The starting design is an antibody Fv that has no reliably modelled position on its target, a transposon-transfer assisting protein from Bacillota. All structures and outcomes here are computed rather than measured, so real binding may differ.

Target sequence: MMDLAMNFDADECLVTAMFDKGNRNDTMEAIDHIIPFLKGDADMIGLVCNTIRKLFCMSDEGYEVFLMDLEEYKMELEEEEEE

Starting design: VH: QITLKESGPTLVKPTQTLTLTCTFSGFSLNTLANRVSWIRQPPGKALEWLASITYGDTNHNNPSLKSRLTVTKDTSKNQVVLTMTNMDPVDTATYYCARLRFRIEGAYVADVWGQGTLVTVSS VL: DIQMTQSPSSLSTSVGDRVTITCRASQGIDKFLAWYQQKPGKAPKLLIYAADRLRSGVASRFSGSGSGTDFTFTISSLQPEDVATYFCQQTLDPFQTFGQGTKLEIK

Predicted complex (target, then binder):
Amino acid sequence: MMDLAMNFDADECLVTAMFDKGNRNDTMEAIDHIIPFLKGDADMIGLVCNTIRKLFCMSDEGYEVFLMDLEEYKMELEEEEEE
Amino acid sequence: QITLKESGPTLVKPTQTLTLTCTFSGFSLNTLANRVSWIRQPPGKALEWLASITYGDTNHNNPSLKSRLTVTKDTSKNQVVLTMTNMDPVDTATYYCARLRFRIEGAYVADVWGQGTLVTVSS
Amino acid sequence: DIQMTQSPSSLSTSVGDRVTITCRASQGIDKFLAWYQQKPGKAPKLLIYAADRLRSGVASRFSGSGSGTDFTFTISSLQPEDVATYFCQQTLDPFQTFGQGTKLEIK
Repeated sequence: MMDLAMNFDADECLVTAMFDKGNRNDTMEAIDHIIPFLKGDADMIGLVCNTIRKLFCMSDEGYEVFLMDLEEYKMELEEEEEE
Repeated sequence: QITLKESGPTLVKPTQTLTLTCTFSGFSLNTLANRVSWIRQPPGKALEWLASITYGDTNHNNPSLKSRLTVTKDTSKNQVVLTMTNMDPVDTATYYCARLRFRIEGAYVADVWGQGTLVTVSS
Repeated sequence: DIQMTQSPSSLSTSVGDRVTITCRASQGIDKFLAWYQQKPGKAPKLLIYAADRLRSGVASRFSGSGSGTDFTFTISSLQPEDVATYFCQQTLDPFQTFGQGTKLEIK
């Protein structure tokens, strides 16, 4: 069980994995840039904003550890690609 | 393998309600990565977007048709359902469902389409 | 709404010719534009996204360019199997809009 101050659920892990840039700050910025594409979808905006908030409260070193947990999600996202 | 398939009636009378089901496999709507859109094409005419269903309970409907459209999902069955009220002969078209995949530089693009189903609205 | 205008509406040319189709957006859409090919009786097929990114498995004779409001789709050397209708689509706004299509035929 991951016992961090801020637990990420599966959806938040998928959002982070989808936009990961190798470091916490660039990842947060990438996620923030998708908000216009979510226009009119309050639930999705809520998920994205919660994900950003949890990343904001995390240390950069904590993010480096978190990246290891994200590898499974990145592999799942790649499997859903056409090619 | 990603697939989508439209199912429902092929003949509808004017004023009736059309209900179409999109059954898909190979991806999930429980993420931001994917959306499903309904798009129609009258014979010999341009594609017209009808609605998109997203991760949450909110969807996007074409404003010119908004009062006639309802889109729902059952993510456990990998199904999206389109309901369109008060059908008219001008609504005769091939109806498609399509998977939209988010790509960082390209936003949501319809990279996999169902084969489509022709719905004829006639007396 | 972002309106997409294609030109020409139809085009007839010879095998081996270079084909150019244009698409104009009613307002700036950066590079958020996709191109689709639709053969008679079939669903559209995505060829290009992000204005110039070729989808994997799509022949290299297809290409796209442009940004802002003016976009171009090119077939460098027309093949018989390229007879189809081609559509552009803006991907910036979730309220999707498509161009009216360009019907491509061989002389």

Binder residues are labelled VH or VL and numbered sequentially along each chain; unlabelled residues belong to the target. Each trial modifies the working design, the best variant so far, and is compared with it. Only improvements are carried forward.

## Trial 1: VH Ile104

VH p.Ile104Pro alters CDR-H3, where the isoleucine has no assignable contacts. The variant is superior by the score and becomes the working design. The Fv now takes a defined position, with the proline against Phe19. Its rigid ring may hold the loop in a shape that suits this hydrophobic spot.

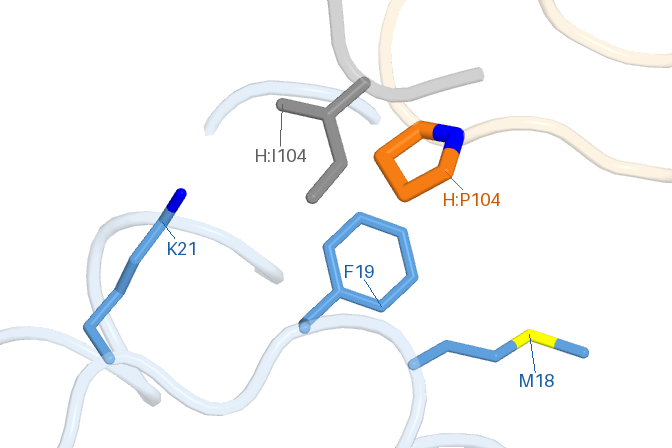
VH p.Ile104Pro, with the old side chain gray, the new one orange, and target Met18, Phe19 and Lys21 blue. These views use one predicted model apiece and draw its polar contacts as dashes; some don't hold up in repeat predictions, and the text doesn't count them.

## Trial 2: VH Arg101

VH p.Arg101Tyr replaces a CDR-H3 arginine that forms salt bridges with Glu80 and Glu81 and hydrogen bonds to the Leu77 backbone. Predicted affinity falls. The Fv loses its defined placement, probably because tyrosine cannot supply the positive charge that complements this acidic helix.

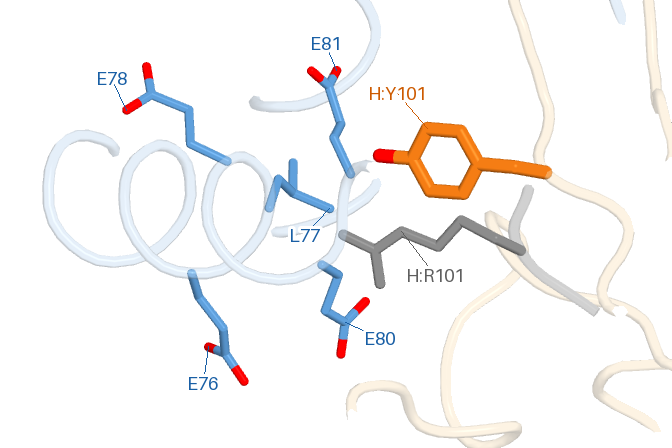
VH p.Arg101Tyr beside Leu77, Glu80 and Glu81.

## Trial 3: VH Leu32

In CDR-H1, VH p.Leu32Glu changes a leucine nestled among Val15, Met18, Met44 and Leu47. Predicted binding is weaker, and the docking becomes uncertain. Burying a charge among these nonpolar side chains is likely costly.

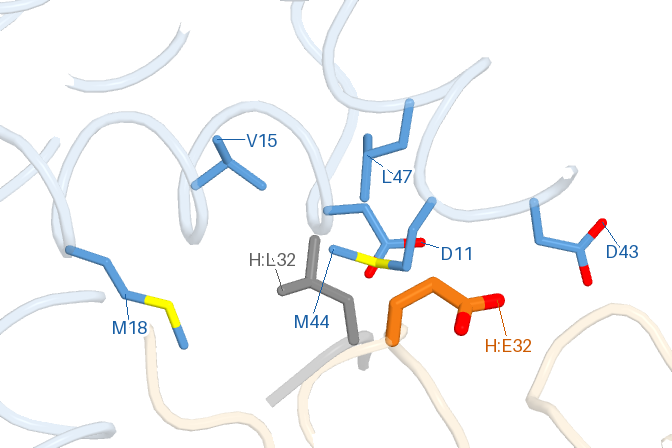
VH p.Leu32Glu among Val15, Met18, Met44 and Leu47.

## Trial 4: VL Phe32

VL p.Phe32Tyr adds a hydroxyl to a CDR-L1 ring resting on Phe37. Predicted affinity is essentially unchanged. Tyrosine keeps that contact, while VH Ala33 now meets Met18. Either aromatic ring seems to serve.

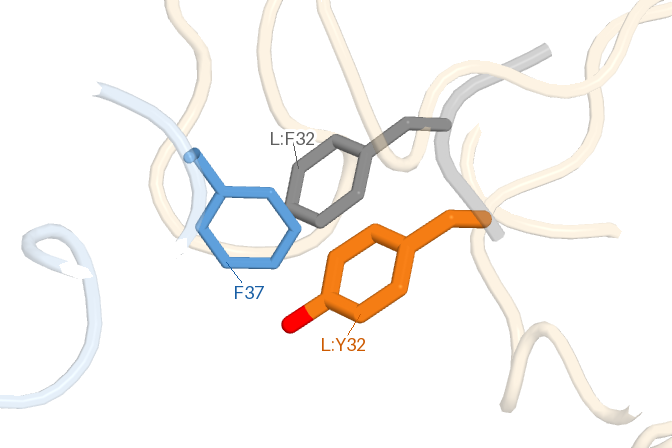
VL p.Phe32Tyr next to Phe37.

## Trial 5: VH Ser28

VH p.Ser28Val affects a CDR-H1 residue whose backbone hydrogen bonds to Glu80. The two designs are about level by the score. Valine preserves the bond, presumably because it needs no particular side chain. Elsewhere, VH Thr58 meets Asp43, and VH Asp111 no longer lies near Glu81.

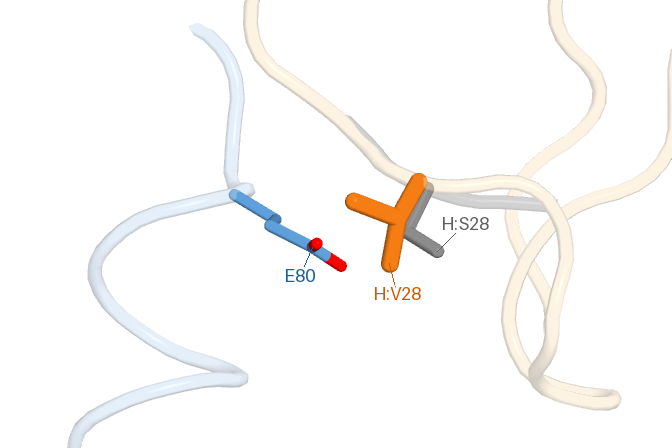
VH p.Ser28Val near Glu80.

## Trial 6: VL Pro94

VL p.Pro94Leu replaces a CDR-L3 proline that grazes Lys39. Predicted binding holds steady, so proline stays. Leucine lies against Asp41 instead, where a nonpolar side chain probably has little to gain.

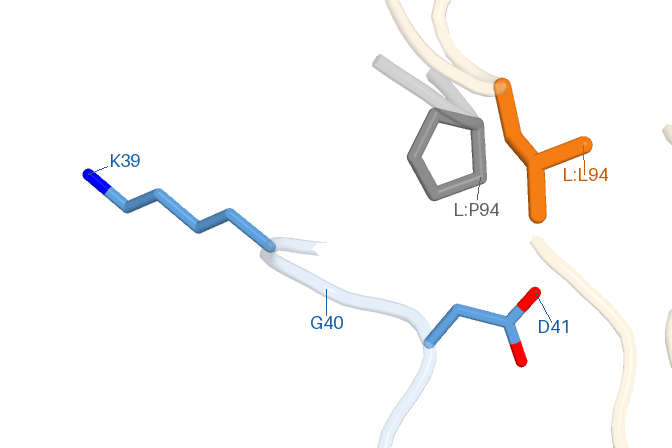
VL p.Pro94Leu beside Lys39, Gly40 and Asp41.

## Trial 7: VH Ala107

VH p.Ala107Leu enlarges a CDR-H3 residue with no lasting target contact. Predicted affinity rises, and the mutation is kept. The leucine only brushes Phe37, but the Fv shifts. VH Thr31 and the VH Leu32 backbone gain hydrogen bonds to Asp11, VH Leu32 trades Met18 for Asp43, and VH Phe27 and VH Ser28 release Glu80. The benefit may owe more to this repositioning than to the leucine's own contact.

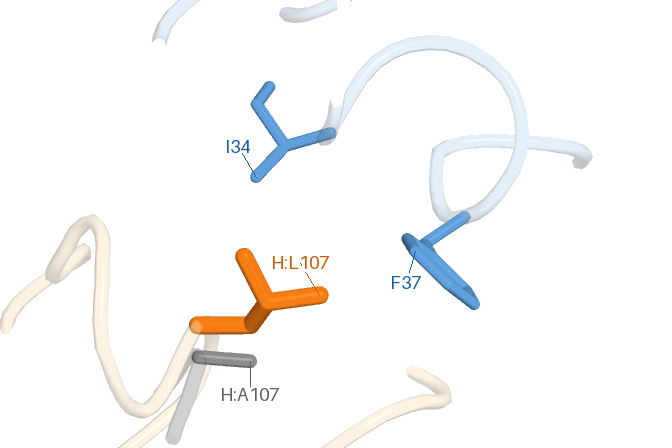
VH p.Ala107Leu near Ile34 and Phe37.

## Trial 8: VH Val112 and VL Leu92

VH p.Val112Ser + VL p.Leu92Lys changes a CDR-H3 valine without a stable target partner and a CDR-L3 leucine lying against Phe37. The pair is inferior by the score. Serine finds no partner either, lysine scarcely reaches Phe37, and VH Tyr108 loses its hydrogen bond to Asp41. Poorer hydrophobic cover of Phe37 may outweigh new contacts with Met18 and Met44, though either mutation could be responsible.

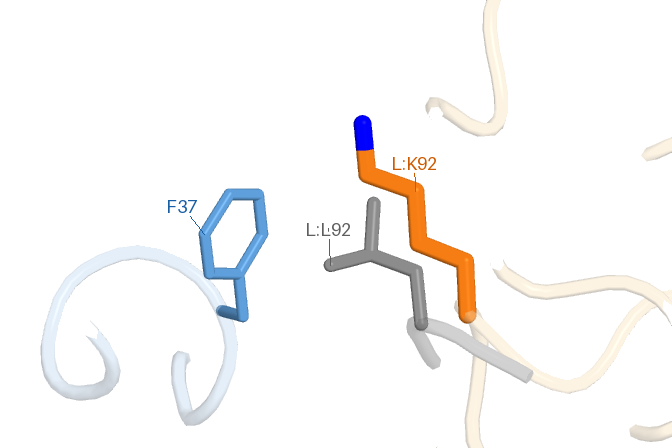
VL p.Leu92Lys beside Phe37.

## Trial 9: VH Asp111

VH p.Asp111Gly removes a CDR-H3 carboxylate that makes no persistent target contact. Predicted binding is stronger, and glycine joins the working design. It does not engage the target either, but VH Arg101 gains a salt bridge with Glu81, while hydrogen bonds from VH Thr31 to Asp11 and VH Tyr108 to Asp41 disappear. Removing a negative charge may help the loop approach the acidic helix.

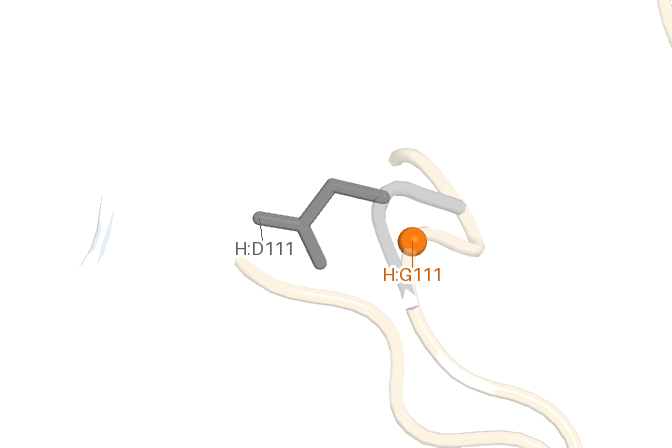
VH p.Asp111Gly, with no target residue near enough to draw.

## Trial 10: VH Leu32 and VH Arg99

VH p.Leu32Asn + VH p.Arg99Tyr replaces the leucine touching Asp11, Asp43 and Leu47, and a CDR-H3 arginine salt-bridged to Glu80. Predicted affinity falls sharply. Asparagine keeps the backbone bond to Asp11 but rests only against Asp43, and tyrosine meets Glu80 with a hydrogen bond in place of the salt bridge. CDR-H2 also loses its backbone bonds to Asp43. Lost packing and lost charge may both contribute, but their shares cannot be separated.

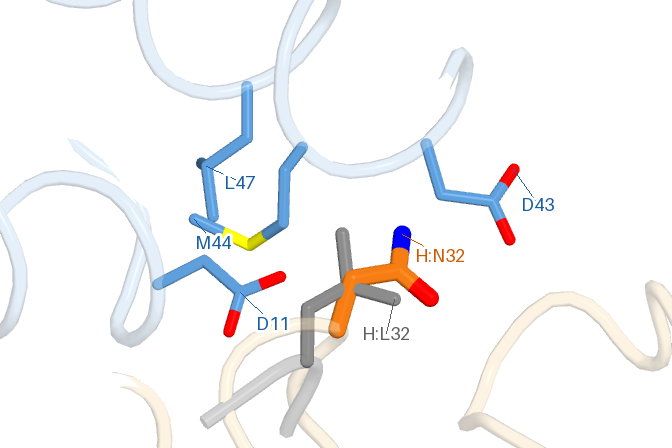
VH p.Leu32Asn among Asp11, Asp43, Met44 and Leu47.

## Trial 11: VL Asp30

VL p.Asp30Tyr puts a ring where a CDR-L1 aspartate leans on Phe37. By the score, this variant is inferior. Tyrosine still meets Phe37, VH Leu107 settles against it too, and VH Tyr108 regains its bond to Asp41. These contacts do not explain the decline.

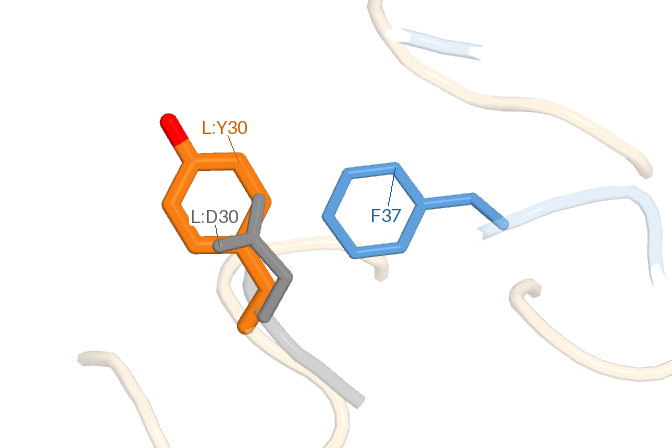
VL p.Asp30Tyr next to Phe37.

## Trial 12: VH Asp57 and VL Arg55

VH p.Asp57Pro + VL p.Arg55Gln alters CDR-H2 and CDR-L2. The aspartate bonds to Asp43 through its backbone but brings like charges close, while the arginine hydrogen bonds to the Glu83 backbone. Predicted affinity rises, and both mutations are retained. Proline rests against Asp43, and glutamine just skims Glu83. Contacts with Asp11, Asp41 and Met44 are added, although VH Arg103 loses a salt bridge with Glu81. Relief of repulsion at Asp43 is a plausible cause, which this trial alone cannot establish.

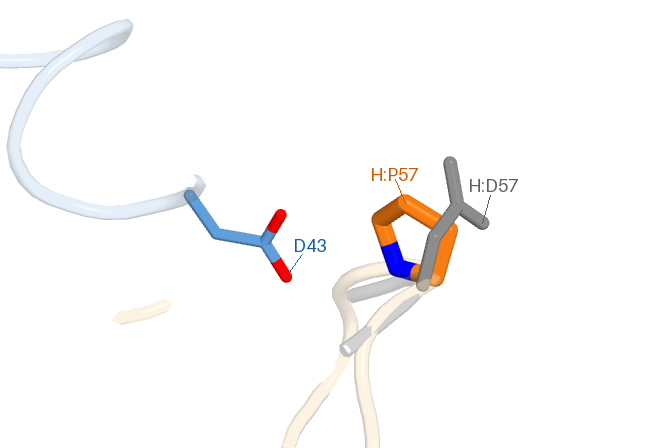
VH p.Asp57Pro beside Asp43.

## Trial 13: VH His60 and VL Gln55

VH p.His60Tyr + VL p.Gln55Arg changes a CDR-H2 histidine hydrogen bonded to the Gly40 backbone and the glutamine skimming Glu83. Predicted binding is about the same. Tyrosine makes an equivalent bond, suggesting that either donor will do. Arginine hardly touches Glu83, VH Arg103 recovers its salt bridge, and VL Pro94 leaves Asp41.

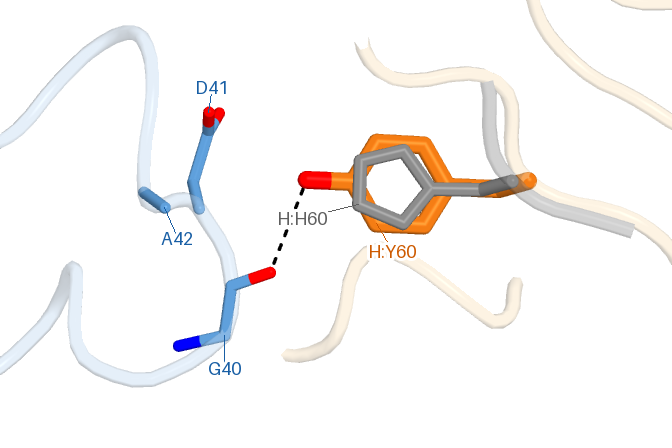
VH p.His60Tyr near Gly40, Asp41 and Ala42.

## Trial 14: VH Thr58 and VH Arg101

VH p.Thr58Arg + VH p.Arg101His replaces a CDR-H2 threonine bonded to Asp43 through both backbone and side chain, and the arginine bridging Glu80 and Glu81. Predicted binding is far weaker. VH Arg58 exchanges those hydrogen bonds for a salt bridge, while VH His101 touches both glutamates and hydrogen bonds to Glu80 without pairing charges. VH Thr31 also leaves Asp11 and Leu14. Lost charge at VH 101 would fit the earlier tyrosine result, but neither mutation is isolated here.

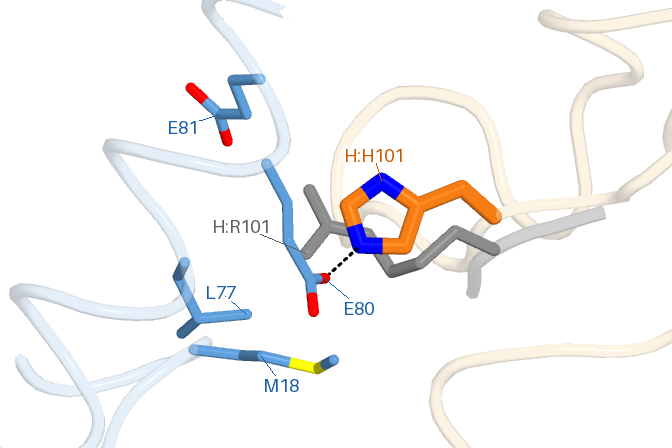
VH p.Arg101His with Met18, Leu77, Glu80 and Glu81.

## Trial 15: VL Pro94

VL p.Pro94Thr changes the proline that now sits against Gly40 and Asp41. Predicted affinity falls. Threonine retains only Asp41, VH His60 loses its bond to Gly40, and CDR-H1 loses packing against Asp11 and Met44, though VH Tyr108 bonds to Asp41. Since leucine is tolerated in an earlier background, the position may prefer a nonpolar side chain without strictly needing proline.

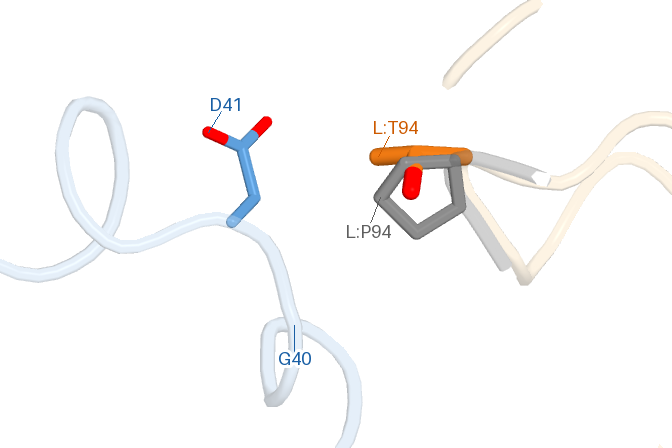
VL p.Pro94Thr beside Gly40 and Asp41.

## Trial 16: VL Gln55

VL p.Gln55Arg alone restores arginine where glutamine grazes Glu83. The result is comparable by the score, so glutamine stays. Arginine makes equally slight contact, and VH Arg103 again pairs with Glu81. This points to VH p.Asp57Pro as the source of the gain in trial 12.

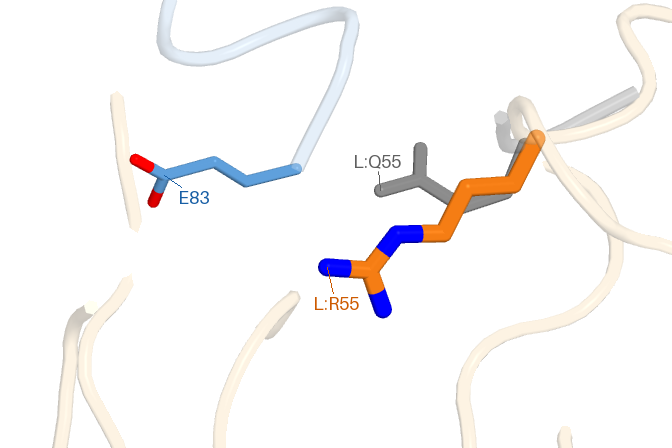
VL p.Gln55Arg near Glu83.

## The resulting design

The best of the series comes from trial 12 and carries VH p.Asp57Pro + VH p.Ile104Pro + VH p.Ala107Leu + VH p.Asp111Gly + VL p.Arg55Gln. It is far superior to the start by the score, and its interface is predicted with confidence.

Final design: VH: QITLKESGPTLVKPTQTLTLTCTFSGFSLNTLANRVSWIRQPPGKALEWLASITYGPTNHNNPSLKSRLTVTKDTSKNQVVLTMTNMDPVDTATYYCARLRFRPEGLYVAGVWGQGTLVTVSS VL: DIQMTQSPSSLSTSVGDRVTITCRASQGIDKFLAWYQQKPGKAPKLLIYAADRLQSGVASRFSGSGSGTDFTFTISSLQPEDVATYFCQQTLDPFQTFGQGTKLEIK

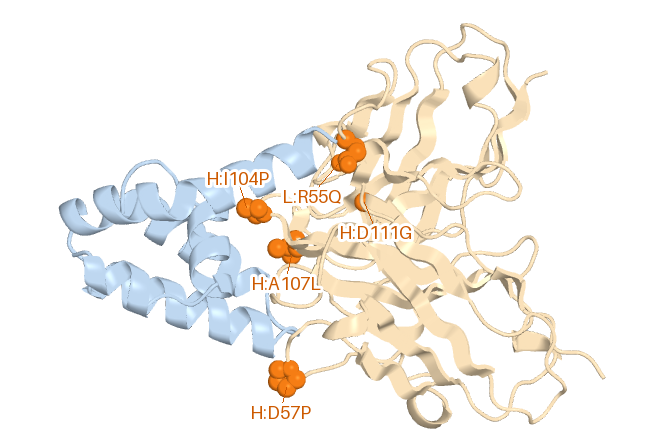
The final complex, with the target pale blue, the binder pale orange, and side chains differing from the start as orange spheres.

Over the target's hydrophobic helices, the predictions favor nonpolar side chains. VH Leu32 covers Met44 and Leu47, VH Pro104 covers Met18 and Phe19, and VH Phe102 spans Phe19, Leu38 and Met44. Around Ile34 and Phe37, they favor VH Leu107, VL Leu92 and an aromatic ring at VL 32.

On the acidic surfaces, they favor positive charge and hydrogen bonding: VH Arg99 and VH Arg101 at Glu80 and Glu81, VH Arg35 at Asp41, and VH Thr58 at Asp43. A donor at VH 60 and a nonpolar residue at VL 94 suit the Gly40 loop.

The predictions disfavor aspartate at VH 57 and VH 111, polar residues at VH 32, loss of the charge at VH 101, tyrosine at VL 30 and threonine at VL 94.